The target was a Roadblock/LAMTOR2 domain-containing protein from a Candidatus Lokiarchaeota archaeon. The site was a patch of helix, strand and loop near its N-terminus, and the binder was a nanobody (VHH).

Target sequence: MSKAEIEPKLAGIMSEIAEVEGIVAFDPKGDVISGQTIGGDDVQKIAKTASDLLPRLTLLGSSIQKGSPREVTIGLTKGYAIIVFGTKYSIMCFVGEDAKTQLGLLSRQIKEIAN

Starting nanobody: EVQLVESGGGVVQPGGSLRLSCVASRISIRYNTMAWYRQTPGNQRDWLATIVNDRKMKYADSVKGRFTVSRDNAKNTVYLQMNSLRPEDTALYYCRDQNRQYWGQGTLVTVSS

Modelled complex:
Amino acid sequence: MSKAEIEPKLAGIMSEIAEVEGIVAFDPKGDVISGQTIGGDDVQKIAKTASDLLPRLTLLGSSIQKGSPREVTIGLTKGYAIIVFGTKYSIMCFVGEDAKTQLGLLSRQIKEIAN
Amino acid sequence: EVQLVESGGGVVQPGGSLRLSCVASRISIRYNTMAWYRQTPGNQRDWLATIVNDRKMKYADSVKGRFTVSRDNAKNTVYLQMNSLRPEDTALYYCRDQNRQYWGQGTLVTVSS
Repeated sequence: MSKAEIEPKLAGIMSEIAEVEGIVAFDPKGDVISGQTIGGDDVQKIAKTASDLLPRLTLLGSSIQKGSPREVTIGLTKGYAIIVFGTKYSIMCFVGEDAKTQLGLLSRQIKEIAN
Repeated sequence: EVQLVESGGGVVQPGGSLRLSCVASRISIRYNTMAWYRQTPGNQRDWLATIVNDRKMKYADSVKGRFTVSRDNAKNTVYLQMNSLRPEDTALYYCRDQNRQYWGQGTLVTVSS
């Protein structure tokens, strides 16, 4: 899926789901393909930080003999983050405290965009 | 290439109001998340307000209640209505396309007696 195809899909999630505070697509190097947040967040820094998790998650998956990471959901003191690791690019989405019930929907929608 | 052009800056007394405009070209802002920032000399750009759509907007605490972000998709324009201006609001004000991370050139606001 090209950048031009990804942008409208990410924008759709951002605009249609009120609880979404940010959504970012990035390549394996951690460079932003497309991304937006509702605050003043540094999208490139978010993407780089999220991509840096992949080596550690890969070691974990290998250590328990379950293979490569597909996704991670992170519970945080003020919200949640979901990262889906695709073959060509990955997508991270984050939400506030009240959005726990939206995580399943978001995960499914993000996976459809990421492959 | 995408261009964002801010206008509406100027000199105003404390307590006054200004309305900034940001006209976008080569993209439609209808589906883009747009934001306003400001910068004083020697400092990083400070985020002020973001608009995703008419029902999804966010403001920094320093401007909440005084500033209002809006847009007119037909004119491909984002606005920042600034009320109850204070001397500390003196800065160069930037519009930003959050989807593509493009910055405008800025418009200067000076609040002084």

Numbering is sequential along each chain rather than following an antibody scheme. All structures and changes in binding were computed, and none was checked by experiment. Each step mutated the parent sequence, the best nanobody up to that point, and was compared with it.

The first step combined Y31E in CDR1 with Q101I in CDR3. Y31 had only grazed target A11, and Q101 had brushed target V32, G35 and V43. Predicted affinity decreased, and both mutations were dropped. E31 still grazed A11, while I101 found no lasting partner. Such faint contacts did not explain the loss.

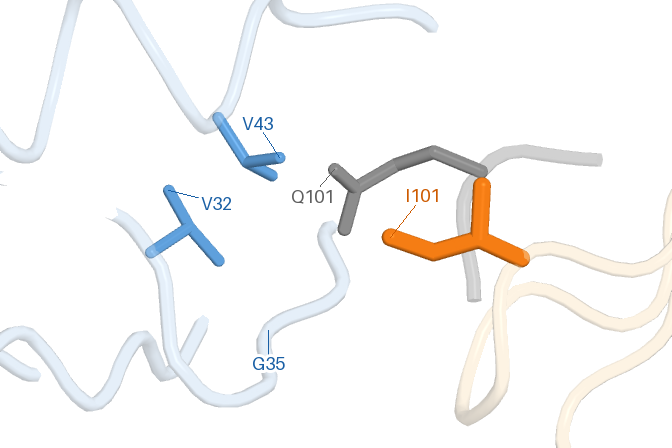
Q101I beside target V32, G35 and V43, with the old side chain gray, the new one orange and target residues blue. Only one of the repeated predictions is pictured each time, with dashes for its possible hydrogen bonds; the description keeps to bonds found in a majority of the models.

Next came T50I in CDR2, where the threonine lay against target I38 and hydrogen-bonded to its backbone. The variant scored far below the parent sequence and was discarded. It could not be placed reliably on the target. Isoleucine is larger and has no hydroxyl, so crowding or the missing hydrogen bond may have been responsible.

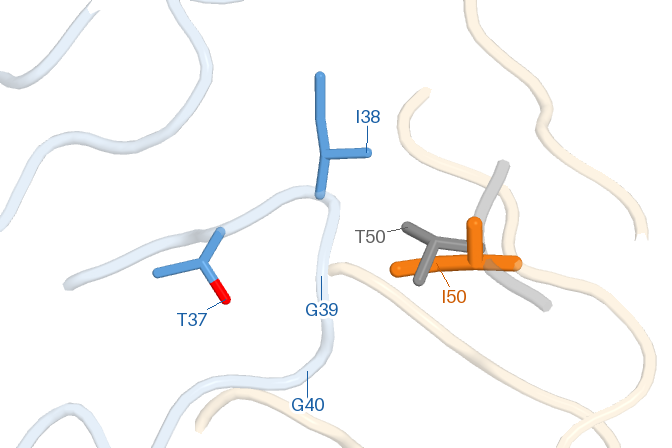
T50I with target T37, I38, G39 and G40.

Q98N shortened a CDR3 side chain that rested on target Q36 and bonded to the backbone of G39. Predicted affinity was essentially unchanged, so Q98 stayed. N98 bonded to the target backbone at T37 and I38 and lay against G40. Binder Y31 and R96 gained contacts while W47 and K56 lost some, and these changes may have cancelled out.

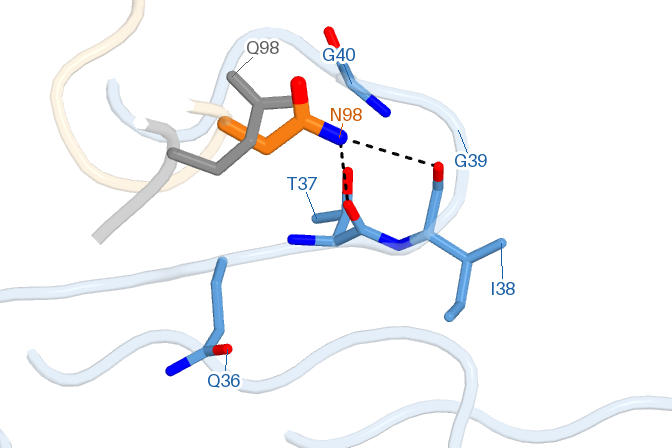
Q98N alongside the target stretch from Q36 to G40.

The fourth step paired N53S in CDR2 with R100D in CDR3. N53 had bonded to the backbone of target S15, and R100 had formed a salt bridge with target E7. The double mutant was a better predicted binder and became the parent sequence. S53 hardly reached S15, while D100 bridged to target K3. Binder Y31 now lay against target E7, P8 and A11 and bonded to Q36 through its own backbone, although W47 and K56 lost some packing. The new charge pairing and closer CDR1 fit plausibly helped, but the mutations were not tested separately.

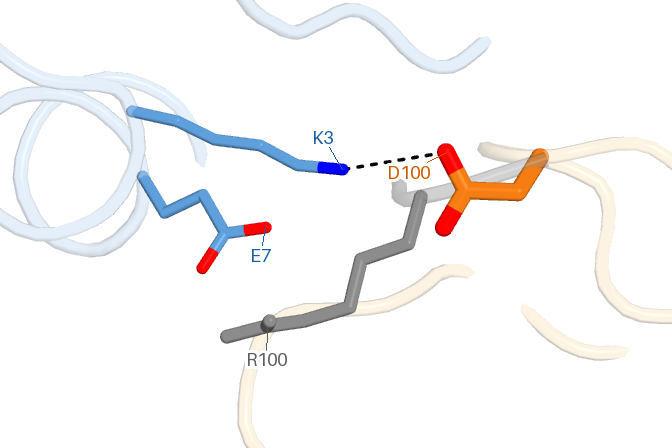
R100D with target K3 and E7.

Y31V removed the CDR1 ring resting on target E7, P8 and A11. Predicted affinity fell sharply, and the tyrosine was retained. V31 made only a glancing contact with A11, and binder R96 lost its bond to the target G40 backbone. Valine was probably too short to cover the helix surface.

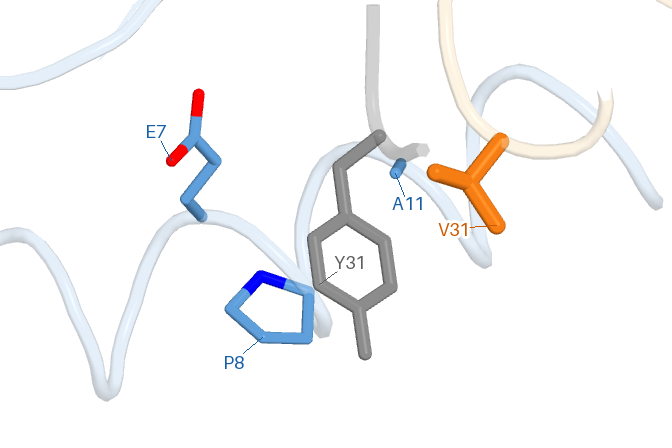
Y31V facing target E7, P8 and A11.

Y31D put a small acid in place of the same helix-contacting ring. This variant was far inferior by the score and was set aside. No dependable binding geometry emerged. Aspartate offers little nonpolar surface, and its charge may also have been repelled by target E7.

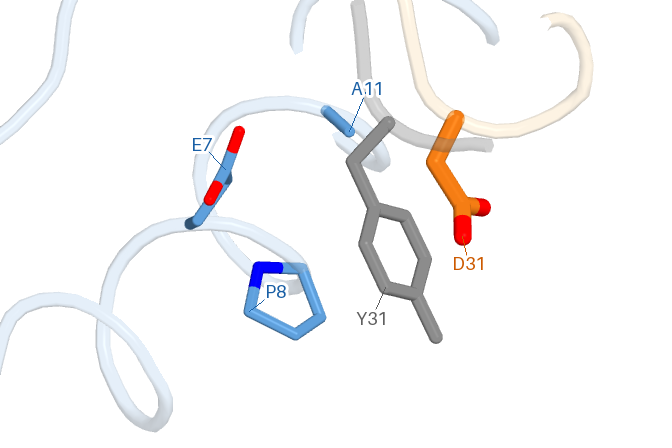
Y31D near target E7, P8 and A11.

The seventh step applied Q98N to the parent sequence carrying S53 and D100, in which Q98 bonded to the target I38 backbone and touched G40. Predicted affinity increased greatly, and the mutation was carried forward. N98 kept both contacts and added a bond to the target T37 backbone. The shorter amide seemed well sized to reach two neighboring backbone positions. It had made the same bonds in the third step without benefit, so its value apparently depended on the surrounding sequence.

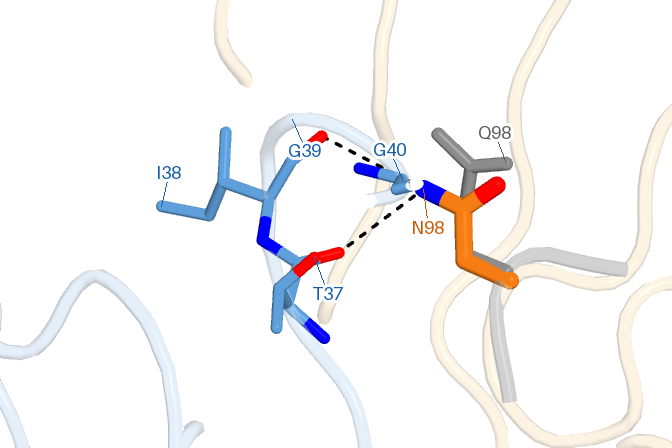
Q98N with target T37, I38, G39 and G40.

Y31F took the hydroxyl off the ring that covered target E7, P8 and A11. The variant scored level with the parent sequence and was not adopted. F31 preserved that packing and the main-chain bond to target Q36, suggesting that the ring mattered and its hydroxyl did not.

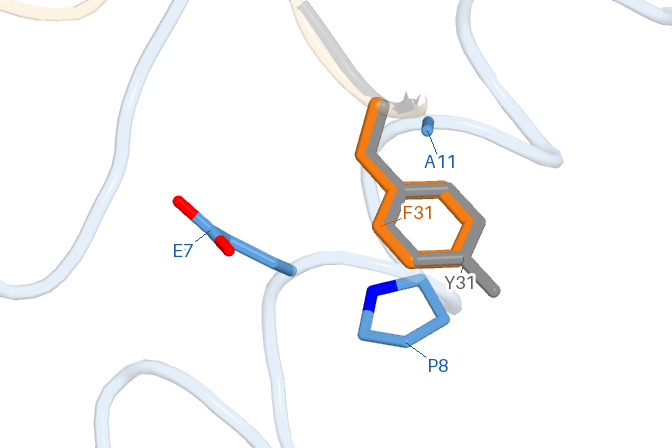
Y31F against target E7, P8 and A11.

T50S removed a methyl group from the CDR2 residue that touched target I38 and bonded to its backbone. Predicted affinity held steady, and T50 remained. Serine reproduced both interactions. Set beside T50I, this pointed to a need for a small side chain with a hydroxyl.

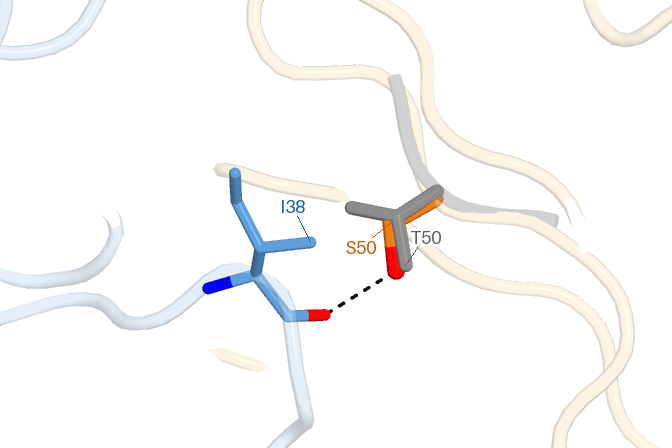
T50S next to target I38.

In the tenth step, T33L replaced a CDR1 threonine that both touched and hydrogen-bonded to target Q36. The result was a much poorer predicted binder and was not kept. L33 reached target M14, Q36, T37 and I38, but the bond to Q36 disappeared, as did the one from binder N98 to target T37. Broader nonpolar contact apparently could not replace these bonds.

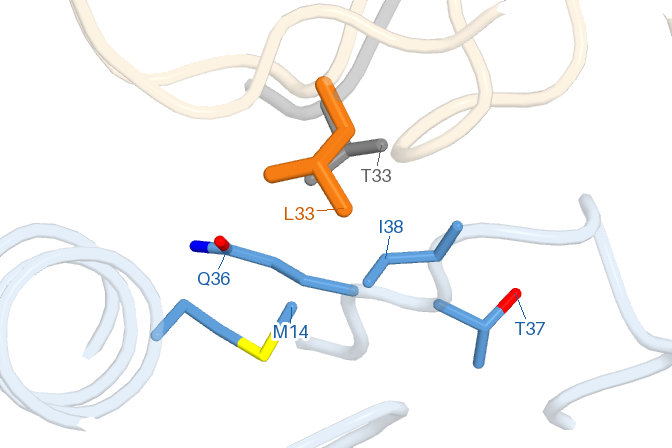
T33L among target M14, Q36, T37 and I38.

Y31F and T33L were then combined, altering the ring on target E7, P8 and A11 and the threonine bonded to Q36. The pair scored well below the parent sequence and was dropped. F31 retained only A11 as a packing partner, L33 lay on target Q36, T37 and I38, and N98 again lost its T37 bond. Given the single mutants, leucine was the likely cause.

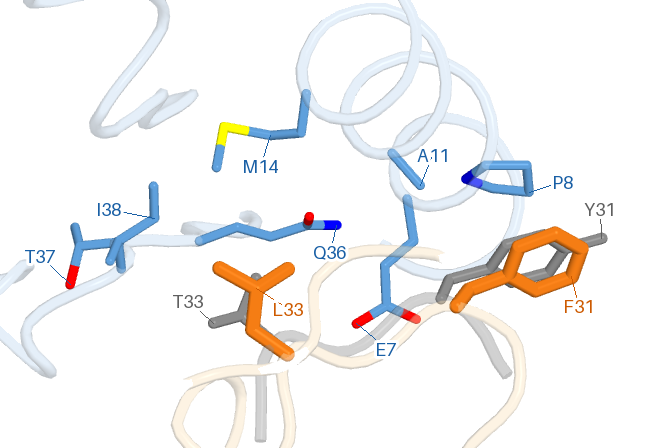
T33L and Y31F with target E7, P8, A11, M14, Q36, T37 and I38.

R96T and N99Q changed CDR3 together. R96 had rested on target G40 and bonded to its backbone, while N99 lay against target Q36. Predicted affinity decreased steeply, and neither mutation was kept. The modelled complex was too uncertain to assign contacts. Threonine may have lacked arginine's reach, or glutamine may have fitted badly beside Q36.

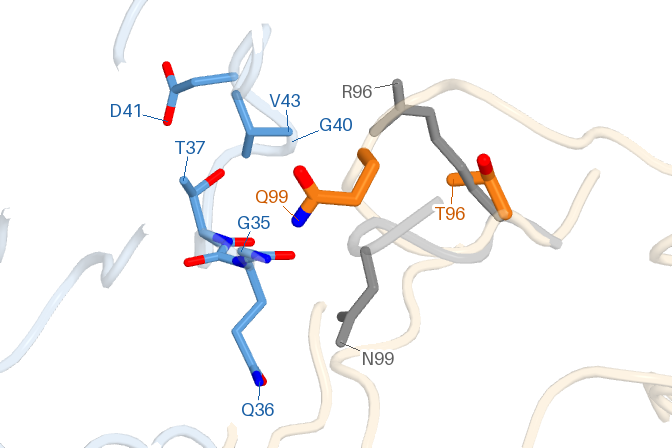
N99Q and R96T laid onto the earlier design's pose, with target G35, Q36, T37, G40, D41 and V43.

T33A trimmed the CDR1 side chain that hydrogen-bonded to target Q36. By the score it was greatly inferior, so threonine stayed. A33 still touched Q36 but made no hydrogen bond, and binder V52 lost its packing on target S15. With a smaller and a larger nonpolar residue both faring badly, the hydroxyl looked important.

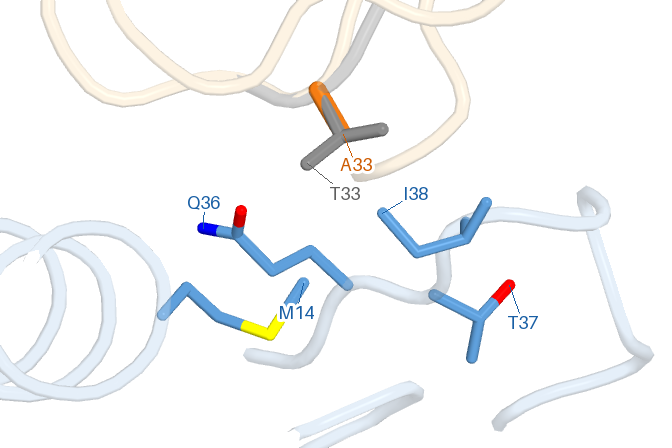
T33A with target M14, Q36, T37 and I38.

The fourteenth step introduced T33N and N99T, at two positions that both contacted target Q36. The variant was a far poorer predicted binder and was discarded. It had no trustworthy placement on the target. Keeping both residues polar was not enough, perhaps because Q36 required a particular geometry, but the two effects could not be separated.

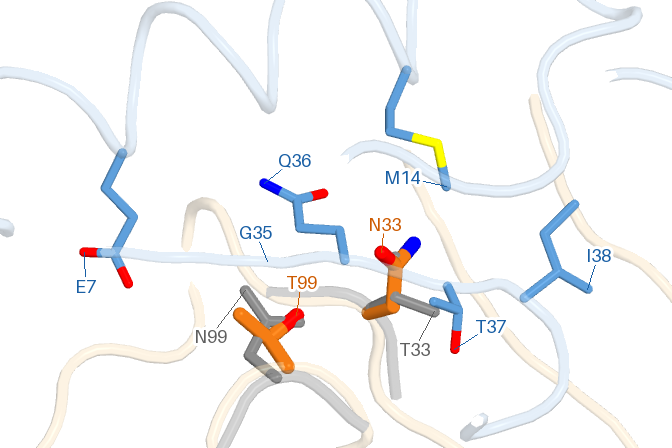
T33N and N99T around target Q36, with E7, M14, G35, T37 and I38.

N32K lengthened a CDR1 residue that had scarcely touched target Q36. Predicted affinity increased, and the variant became the parent sequence. K32 formed a salt bridge with target E7, despite also lying near the positive K3. Binder N99 gained a bond to E7 and framework Y37 one to the target G39 backbone, while T33 kept its Q36 bond but lost the packing. The lysine probably helped by giving E7 the positive partner that R100D had removed.

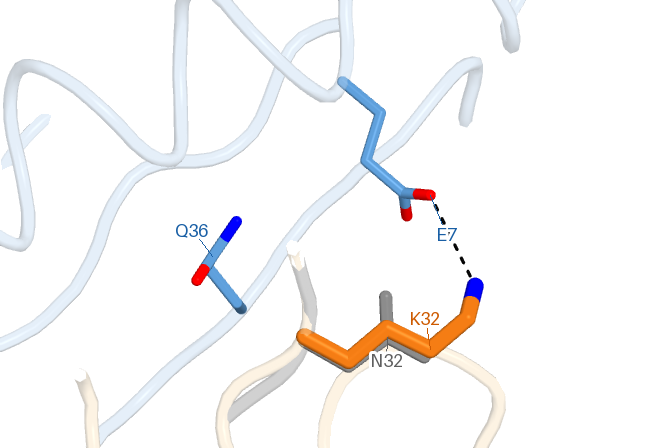
N32K with target E7 and Q36.

D100L removed the CDR3 acid that bridged to target K3 and sat close to the like-charged E7. It scored far below the parent sequence, which was retained. L100 had no stable contact, and binder Y37 and R96 lost their bonds to target G39 and G40. The K3 salt bridge appeared to be worth more than any repulsion from E7.

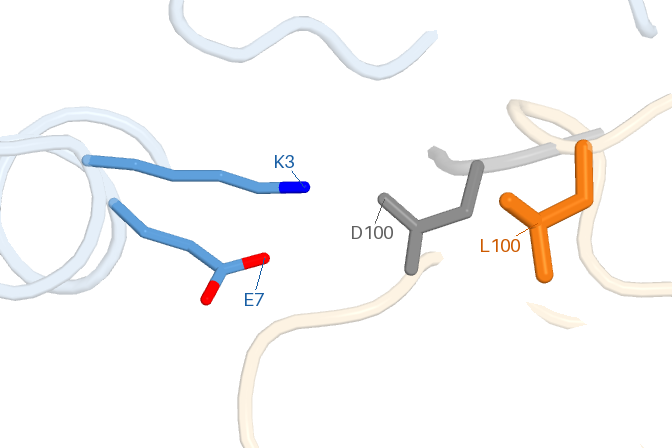
D100L beside target K3 and E7.

The best design carried N32K, N53S, Q98N and R100D. It was a far better predicted binder than the starting nanobody, with a confidently modelled interface.

Final nanobody: EVQLVESGGGVVQPGGSLRLSCVASRISIRYKTMAWYRQTPGNQRDWLATIVSDRKMKYADSVKGRFTVSRDNAKNTVYLQMNSLRPEDTALYYCRDNNDQYWGQGTLVTVSS

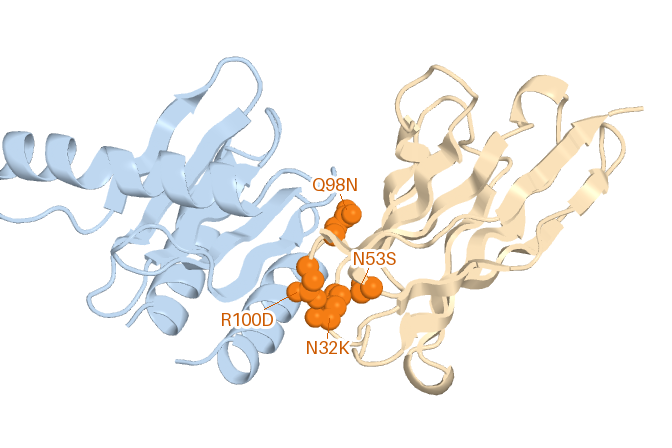
The whole final complex, with the target pale blue, the binder pale orange and side chains that differ from the start as orange spheres.

Overall, the predictions favored a binder that matched the charges on the target's first helix and hydrogen-bonded along its Q36 to G40 stretch. On the helix, this meant lysine at binder position 32 for target E7, aspartate at 100 for K3, and an aromatic ring at 31 over P8 and A11. Along the stretch, it meant threonine at 33 for Q36, threonine or serine at 50 for the I38 backbone, and asparagine at 98 for the T37 and I38 backbone, the last paying off only once S53 and D100 were present.

Binder R96 on target G40 and N99 on E7 and Q36 seemed worth keeping, though they were only changed in pairs. Binder Y37, V52, K56 and K58 also contributed contacts, including bonds from K56 to the target backbone at M14, I17 and V20, but were never mutated. The predictions disfavored small or acidic residues at 31, and nonpolar replacements for the hydroxyls at 33 and 50 or the acid at 100.